# Shaping a nanobody against a bacterial dehydratase-related enzyme

The starting design is a 123-residue nanobody set against a gammaproteobacterial enzyme related to 3-hydroxymyristoyl/3-hydroxydecanoyl-(acyl carrier protein) dehydratase. All three of its binding loops, the CDRs, meet the target, as does part of its framework. The structures and the effects on binding are computational predictions that have not been tested experimentally.

Target sequence: MQTQLPDFISFSEGLSDKEKPLLCGRFKLAADCIYLQGHFPSTPILPGVAQMDWVIQLAGQHWSTPTSIQRIEVLKFNDMILPGATVDLLIERKRDDCITFKYSDGDKALSSGRLVFN

Starting nanobody: QVQLQESGGGLVQPGGSLRLSCAASGDTGGIYSVGWYRQAPGHQRELVAVKMINLPPYYTESVKGRFTISRDNARKMVYLQMNSLKPEDTAVYYCNAEPLDRVGGGLRPGSYWGQGTQVTVSS

A model of the two together, with the target as the first chain:
Amino acid sequence: MQTQLPDFISFSEGLSDKEKPLLCGRFKLAADCIYLQGHFPSTPILPGVAQMDWVIQLAGQHWSTPTSIQRIEVLKFNDMILPGATVDLLIERKRDDCITFKYSDGDKALSSGRLVFN
Amino acid sequence: QVQLQESGGGLVQPGGSLRLSCAASGDTGGIYSVGWYRQAPGHQRELVAVKMINLPPYYTESVKGRFTISRDNARKMVYLQMNSLKPEDTAVYYCNAEPLDRVGGGLRPGSYWGQGTQVTVSS
Repeated sequence: MQTQLPDFISFSEGLSDKEKPLLCGRFKLAADCIYLQGHFPSTPILPGVAQMDWVIQLAGQHWSTPTSIQRIEVLKFNDMILPGATVDLLIERKRDDCITFKYSDGDKALSSGRLVFN
Repeated sequence: QVQLQESGGGLVQPGGSLRLSCAASGDTGGIYSVGWYRQAPGHQRELVAVKMINLPPYYTESVKGRFTISRDNARKMVYLQMNSLKPEDTAVYYCNAEPLDRVGGGLRPGSYWGQGTQVTVSS
């Protein structure tokens, strides 16, 4: 079962400082969001699979990028994303075949990575 | 695809120790997160420990200082060392791994579970 997207407090599409397509979202992680996967019905953290699936879904919805990736680069988990957190998600289309993502809580980095498509 | 098989559960007295093992097979090279969860009768499955790449392990509060998650990539094993066991640790323990699955010509994030191993702590 594919992970359900969070309920965004705000969401917009725009351009980054380098004039690349950018998606900007803010959401509060609800405790019941992580139960919808059936894999983690009572987990206190947002799994890495959900973090990456949300990025892939959003990029596909807005830019028609593929649902599978050739490779992932620079995947980094800086901290756990916990229920109740208010999180910013930035997704930038660096190239036609490449997006980057960053989850953060204000200045605190939570996770980041680069996805390269075929 | 990744298959996981837990072992090492059993009956132990309070204060005792057990080491759970989780053998991974299949396309294991892209696993970026491993974890242990447990489920007691009548309760939902709860997180015990998770180890993501580039982070120290995270533990649920009730097991901090008593349990240690570790991973041996060469042997494709995930372990949970459980010390100072208490009756409330009684549960079925499940191993979890999050790989980058090979799907057609590309990769997708996945999540896989073992079948579980019973740990019973009683005098």

Residues are numbered sequentially along each chain, without an antibody numbering scheme. The binder's Y32, E98, L100 and P109 gather around a helix carrying the target's G48, V49 and M52. CDR2 covers target F77 through M80, CDR3 runs alongside target T67 through I69, and the framework meets the target loop from F40 to I45. Each trial makes one or more replacements in the baseline, the best binder so far.

## CDR3 along the target's helix and strand

Problem: Binder L107 rests against target I69, and their backbones share a hydrogen bond. What does L107D do?

Solution: It scores below the baseline, and the variant cannot be placed reliably on the target. A charged carboxylate is probably a poor neighbor for isoleucine.

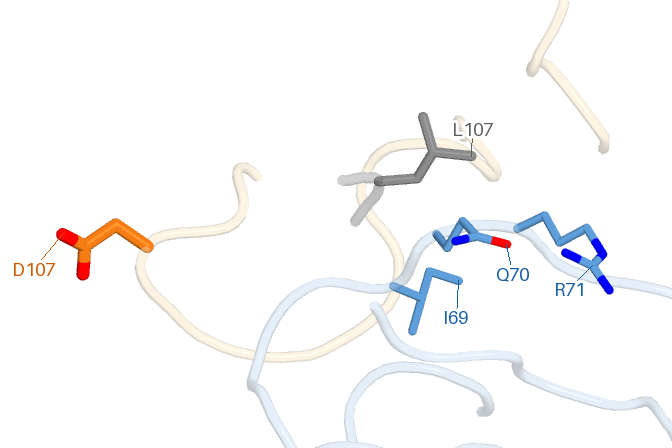
L107D overlaid on the earlier pose near target I69, Q70 and R71, with the old side chain gray, the new one orange and target residues blue. Only one of the repeated predictions is pictured each time, with dashes for its possible hydrogen bonds; only those that persist from model to model count as bonds in the text.

Problem: Binder G106 only grazes target S68, I69 and N118. What happens with G106V?

Solution: The replacement is predicted to impair binding, and no dependable pose emerges. The loop may need a backbone shape or a close approach that glycine allows and a branched side chain hinders.

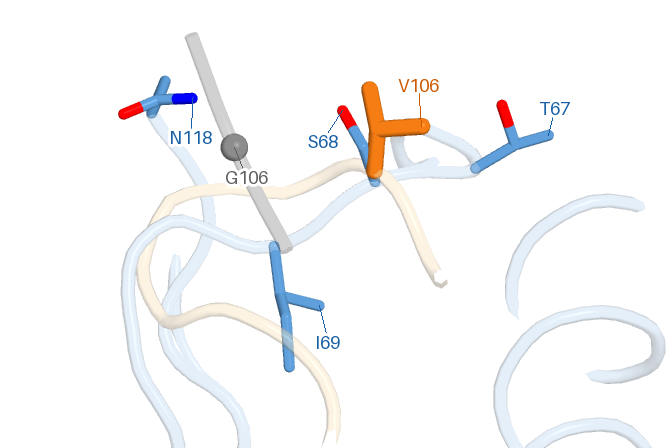
G106V overlaid on the earlier pose near target T67, S68, I69 and N118.

Problem: How does L107K fare, putting a positive charge where leucine meets target I69?

Solution: It is predicted to impair binding severely, again leaving the pose uncertain. Both charges fare poorly, which suggests a preference for a nonpolar side chain, and L107 stays.

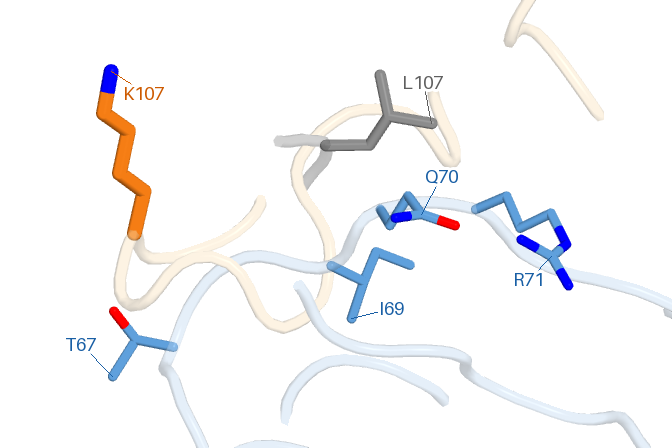
L107K overlaid on the earlier pose near target T67, I69, Q70 and R71.

Problem: Binder L100 lies against target M52 and I72. What is the effect of L100F?

Solution: The variant scores above the baseline and takes its place. Phenylalanine touches the same residues, and its broader ring may fill this hydrophobic patch more fully. Elsewhere, binder Y58 reaches target L82, while binder G105 loses a backbone hydrogen bond to target N118.

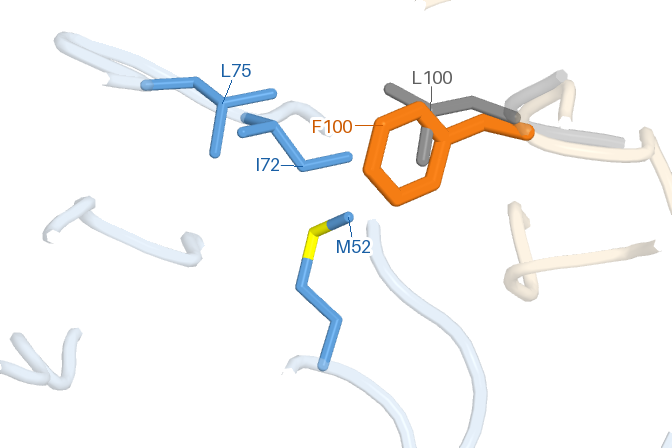
L100F beside target M52, I72 and L75.

Problem: The backbone of binder G106 now hydrogen-bonds to target S68. Binder R108 forms a salt bridge with target D53, leans on T67 and hydrogen-bonds to the backbones of M1 and T67. What follows from G106T/R108Q?

Solution: The pair scores far below the baseline and has no reliable pose. Glutamine cannot keep the salt bridge, and threonine may strain the loop, but their effects cannot be separated.

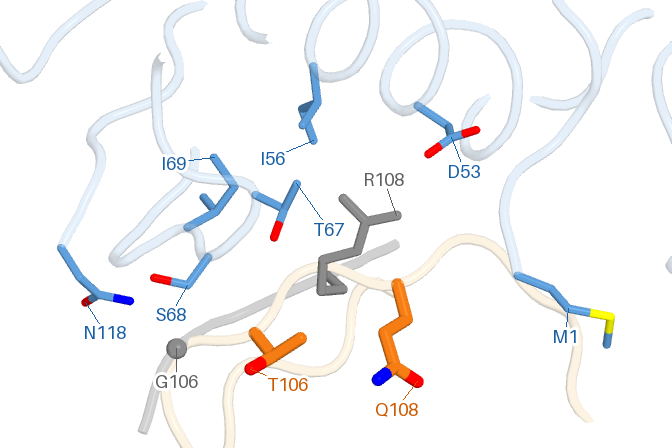
G106T/R108Q with target M1, D53, T67, S68 and their neighbors.

Problem: Binder S111 makes only slight contact with target M1 and V49. What does S111V change?

Solution: It is predicted to improve binding and joins L100F in the baseline. Valine settles against target M1 and F40, whose nonpolar side chains probably suit its methyl groups better than serine's hydroxyl.

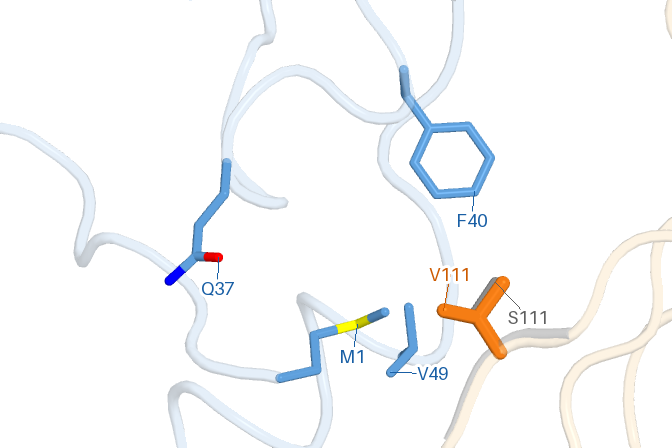
S111V near target M1, Q37, F40 and V49.

Problem: Binder L107 still has both its packing and its backbone hydrogen bond with target I69. How does the aromatic replacement L107Y compare?

Solution: Tyrosine scores below leucine and is dropped. The backbone bond survives, but the packing against I69 is lost, suggesting that a flat ring with a polar tip fits less well than a compact aliphatic group.

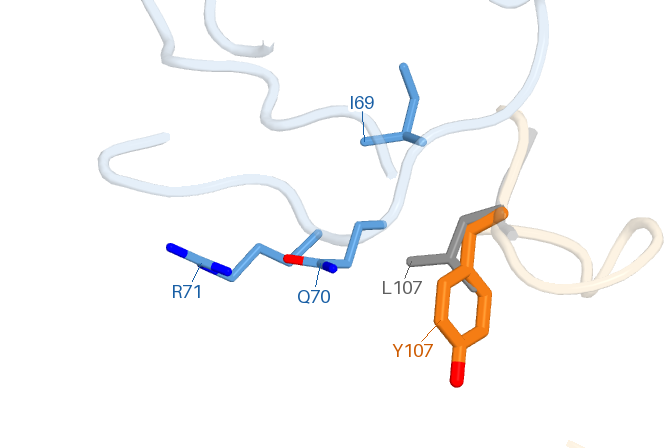
L107Y beside target I69, Q70 and R71.

## The CDRs around target V49, S68 and F77

Problem: Binder N54 brushes target L75, K76 and F77, and binder G110 just reaches target V49. What comes of N54G/G110H?

Solution: Together they are predicted to impair binding, so neither is kept. Neither new residue makes more than a glancing contact. Binder E98 gains target F40, but binder V50, I53 and W113 lose their packing on target I45, L75 and F40, respectively. The interface may have shifted, though either replacement could be responsible.

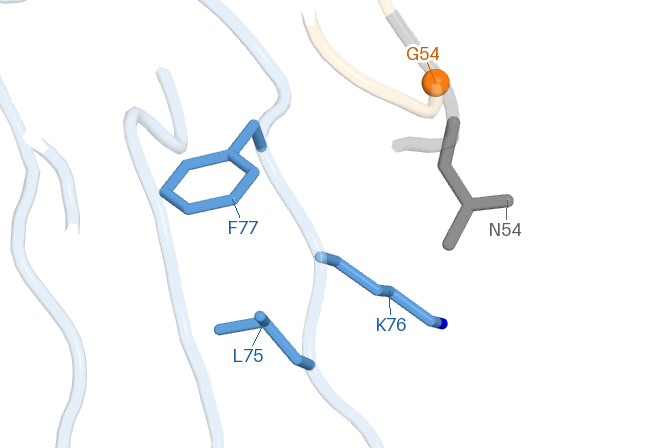
N54G near target L75, K76 and F77.

Problem: What does G110A do alone, adding a methyl group where glycine skims target V49?

Solution: It scores about level with the baseline, which keeps G110. Alanine hardly touches V49 either, although binder E98 picks up target F40. A small side chain seems to be tolerated without adding much.

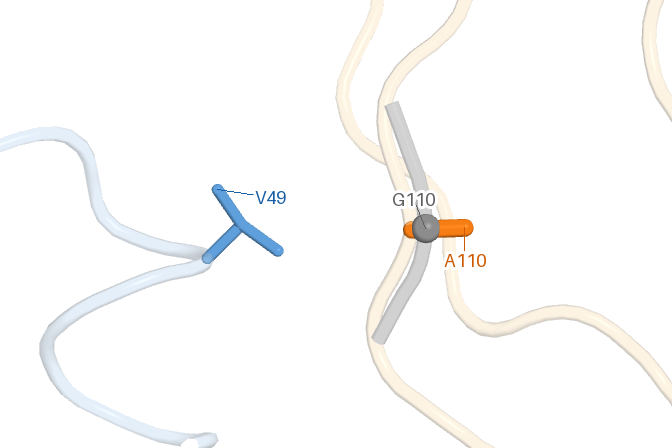
G110A beside target V49.

Problem: Binder Y32 sits among target G48, M52, L75 and F77 and hydrogen-bonds to the backbone of V49. Binder V103 lightly touches target S68. How does Y32N/V103F fare?

Solution: It scores far below the baseline, and its placement is uncertain. Losing a well-surrounded ring is a plausible cause, but the added bulk at 103 may also contribute.

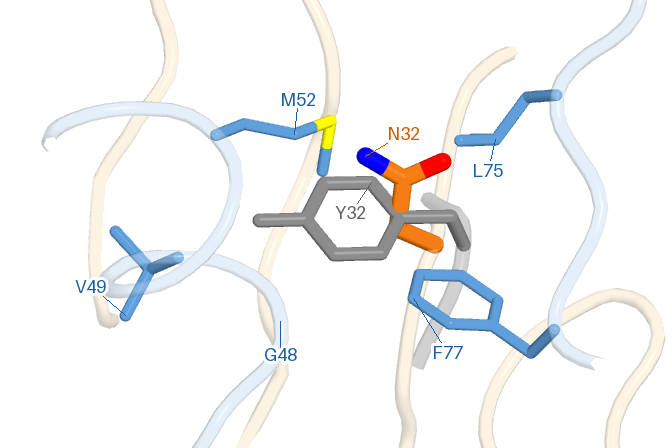
Y32N overlaid on the earlier pose among target G48, V49, M52, L75 and F77.

Problem: Binder I53 lies on target L75 and F77, while binder P99 has no consistent target contact. What is the effect of I53G/P99G?

Solution: The pair is predicted to improve binding, and both glycines enter the baseline. G53 only grazes target F77, G99 only grazes target V49, and binder M52 loses target M80. However, binder E98 now packs against target F40 and P47. Extra backbone freedom may let the loops settle better, though neither replacement can be credited alone.

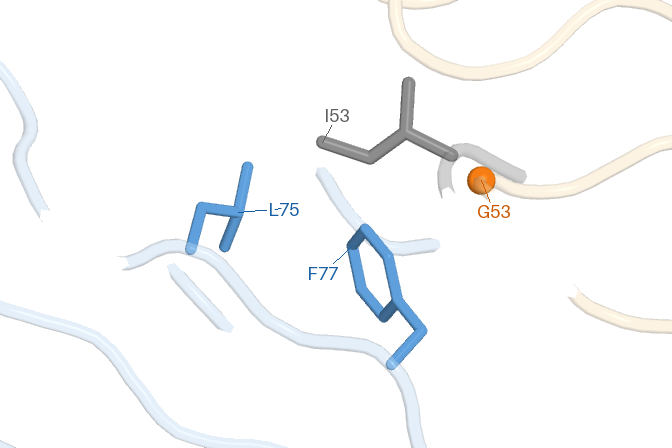
I53G beside target L75 and F77.

Problem: Binder G99 is in faint contact with target V49, as is binder G106 with target S68 and I69. What happens with G99W/G106Y?

Solution: These replacements are predicted to impair binding greatly, and no trustworthy pose results. Both glycines stay. Light contact need not mean spare room, and either ring could crowd or reshape CDR3.

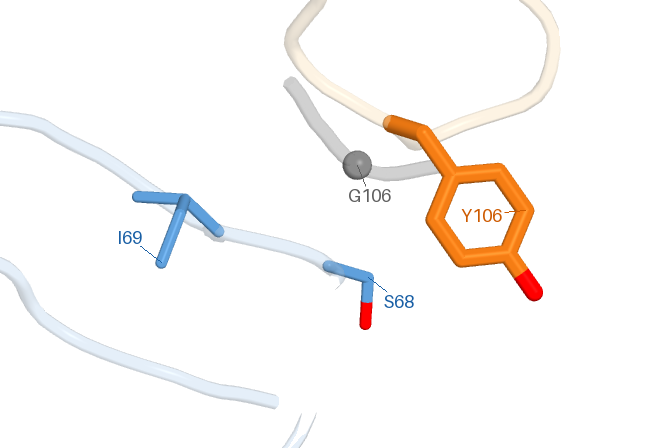
G106Y near target S68 and I69.

## The target's P44 loop and adjoining helix

Problem: Binder Y58 covers target P44, I45 and M80, and binder P109 rests on target V49 and I56. How does Y58L/P109Q compare?

Solution: It scores far below the baseline. Leucine scarcely reaches target I45 and M80, while glutamine touches target V49 and M52 and hydrogen-bonds to the V49 backbone. Other contacts shift both ways, with gains for binder M52 and L107 and losses for binder L47, R108 and W113. The new contacts apparently do not make up for losing the ring at 58, proline's rigidity, or both.

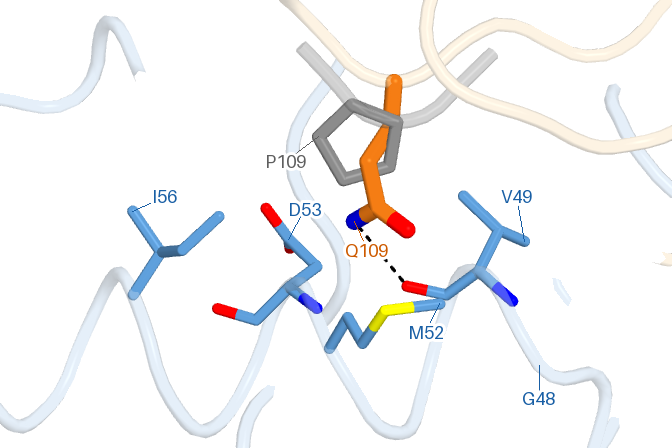
P109Q beside target G48, V49, M52, D53 and I56.

Problem: What about Y58F, which removes only the hydroxyl from the ring over target P44, I45 and M80?

Solution: Predicted binding is essentially unchanged, and Y58 stays. Phenylalanine keeps target P44 and M80, though both it and binder L47 lose their packing on target I45. The hydroxyl appears dispensable.

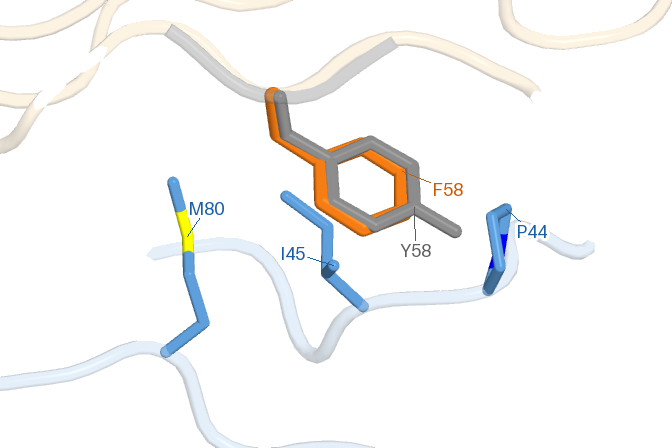
Y58F with target P44, I45 and M80.

## CDR3 and CDR1 at the helix and strand

Problem: Binder E98 touches target F40, P47 and V49 and hydrogen-bonds to the backbones of G48 and V49. What does E98F do?

Solution: It scores below the baseline. The ring contacts target G48, V49, M52 and F77 but cannot make glutamate's hydrogen bonds. Binder L107 regains its packing on target I69, while binder Y32 loses target G48 and M52 and its bond to V49. Backbone NH groups at the start of a helix are good partners for a carboxylate, which probably explains the preference for glutamate.

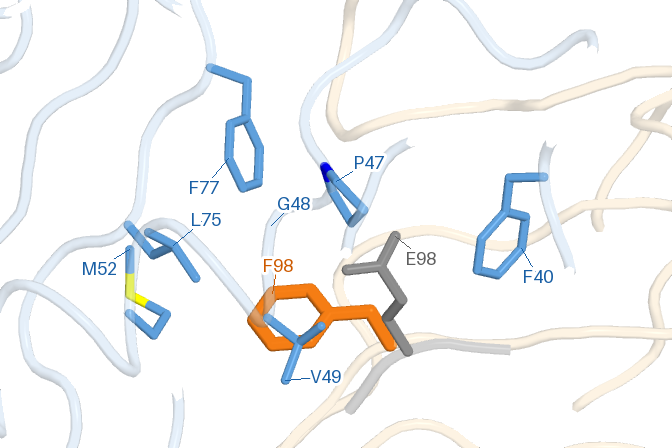
E98F among target F40, P47, G48, V49, M52, L75 and F77.

Problem: How does the smaller replacement E98V fare where glutamate bonds to target G48 and V49?

Solution: Valine is predicted to impair binding sharply and gives no settled pose, so E98 remains. Like phenylalanine it cannot accept those hydrogen bonds, and it probably offers less packing in return.

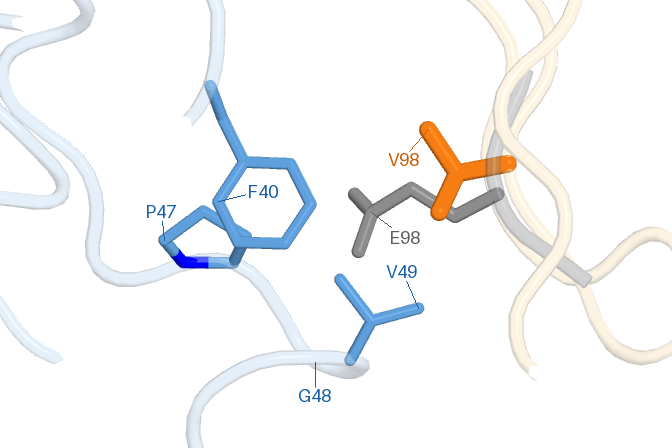
E98V near target F40, P47, G48 and V49.

Problem: Binder G106 still just skirts target S68 and I69. What is the result of G106I?

Solution: The variant scores far below the baseline and cannot be positioned with confidence. Every variant with a side chain here, alone or in a pair, fares poorly, consistent with a need for glycine's small size or flexibility.

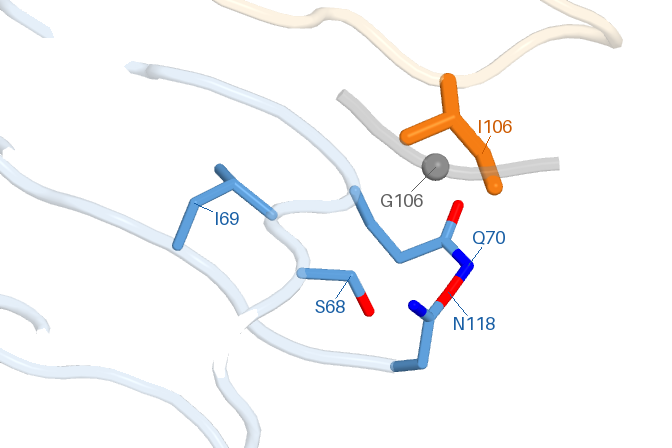
G106I near target S68, I69, Q70 and N118.

Problem: Binder Y32 contacts target G48, M52, L75 and F77 and hydrogen-bonds to the V49 backbone. What happens when Y32F removes its hydroxyl?

Solution: The replacement is predicted to improve binding and is carried forward. The hydrogen bond goes, but the ring keeps its other partners and now packs against target V49 too. In such nonpolar surroundings, burying the hydroxyl may cost more than its bond repays.

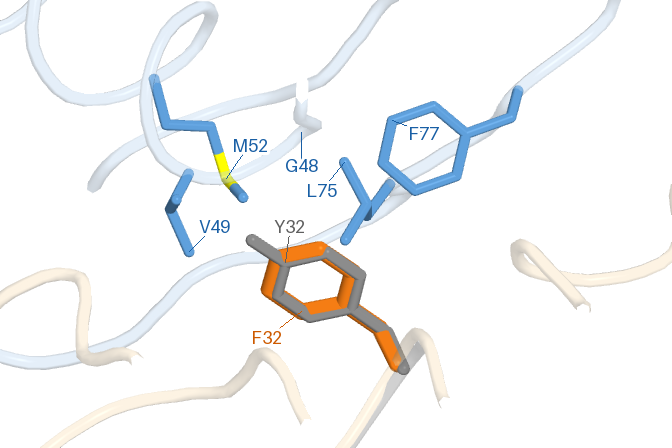
Y32F among target G48, V49, M52, L75 and F77.

## The whole interface

The best design carries Y32F/I53G/P99G/L100F/S111V. It scores far above the starting design, and its interface is predicted with confidence.

Final nanobody: QVQLQESGGGLVQPGGSLRLSCAASGDTGGIFSVGWYRQAPGHQRELVAVKMGNLPPYYTESVKGRFTISRDNARKMVYLQMNSLKPEDTAVYYCNAEGFDRVGGGLRPGVYWGQGTQVTVSS

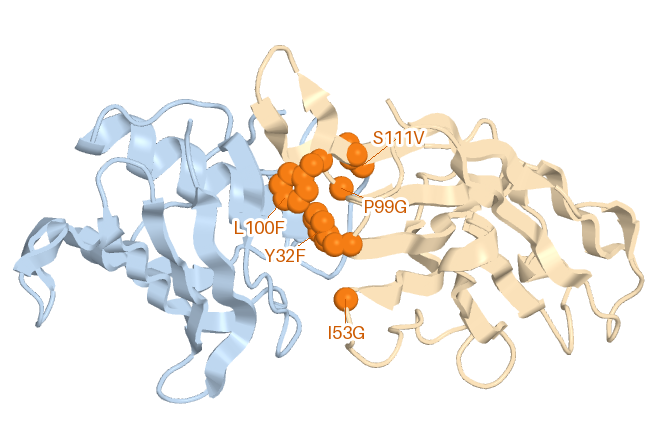
The final complex, with the target pale blue, the binder pale orange and side chains that differ from the start as orange spheres.

The predictions favor a binder that surrounds the target's helix with nonpolar side chains: F32 against target G48, V49, M52, L75 and F77, F100 against M52 and I72, and V111 against M1 and F40. Among these they favor glutamate at 98, bonded to the backbone at the start of the helix. Along the target's strand they favor glycine at 106 and leucine at 107, whose backbone pairs with target I69. Either tyrosine or phenylalanine serves at 58. The support for binder G53, G99, R108 and P109 comes only from paired replacements, so it is less certain for each alone.

The predictions disfavor a charge or tyrosine at 107, added bulk at 106 and a hydrophobic side chain at 98. Paired trials also caution against removing the rings at 32 and 58.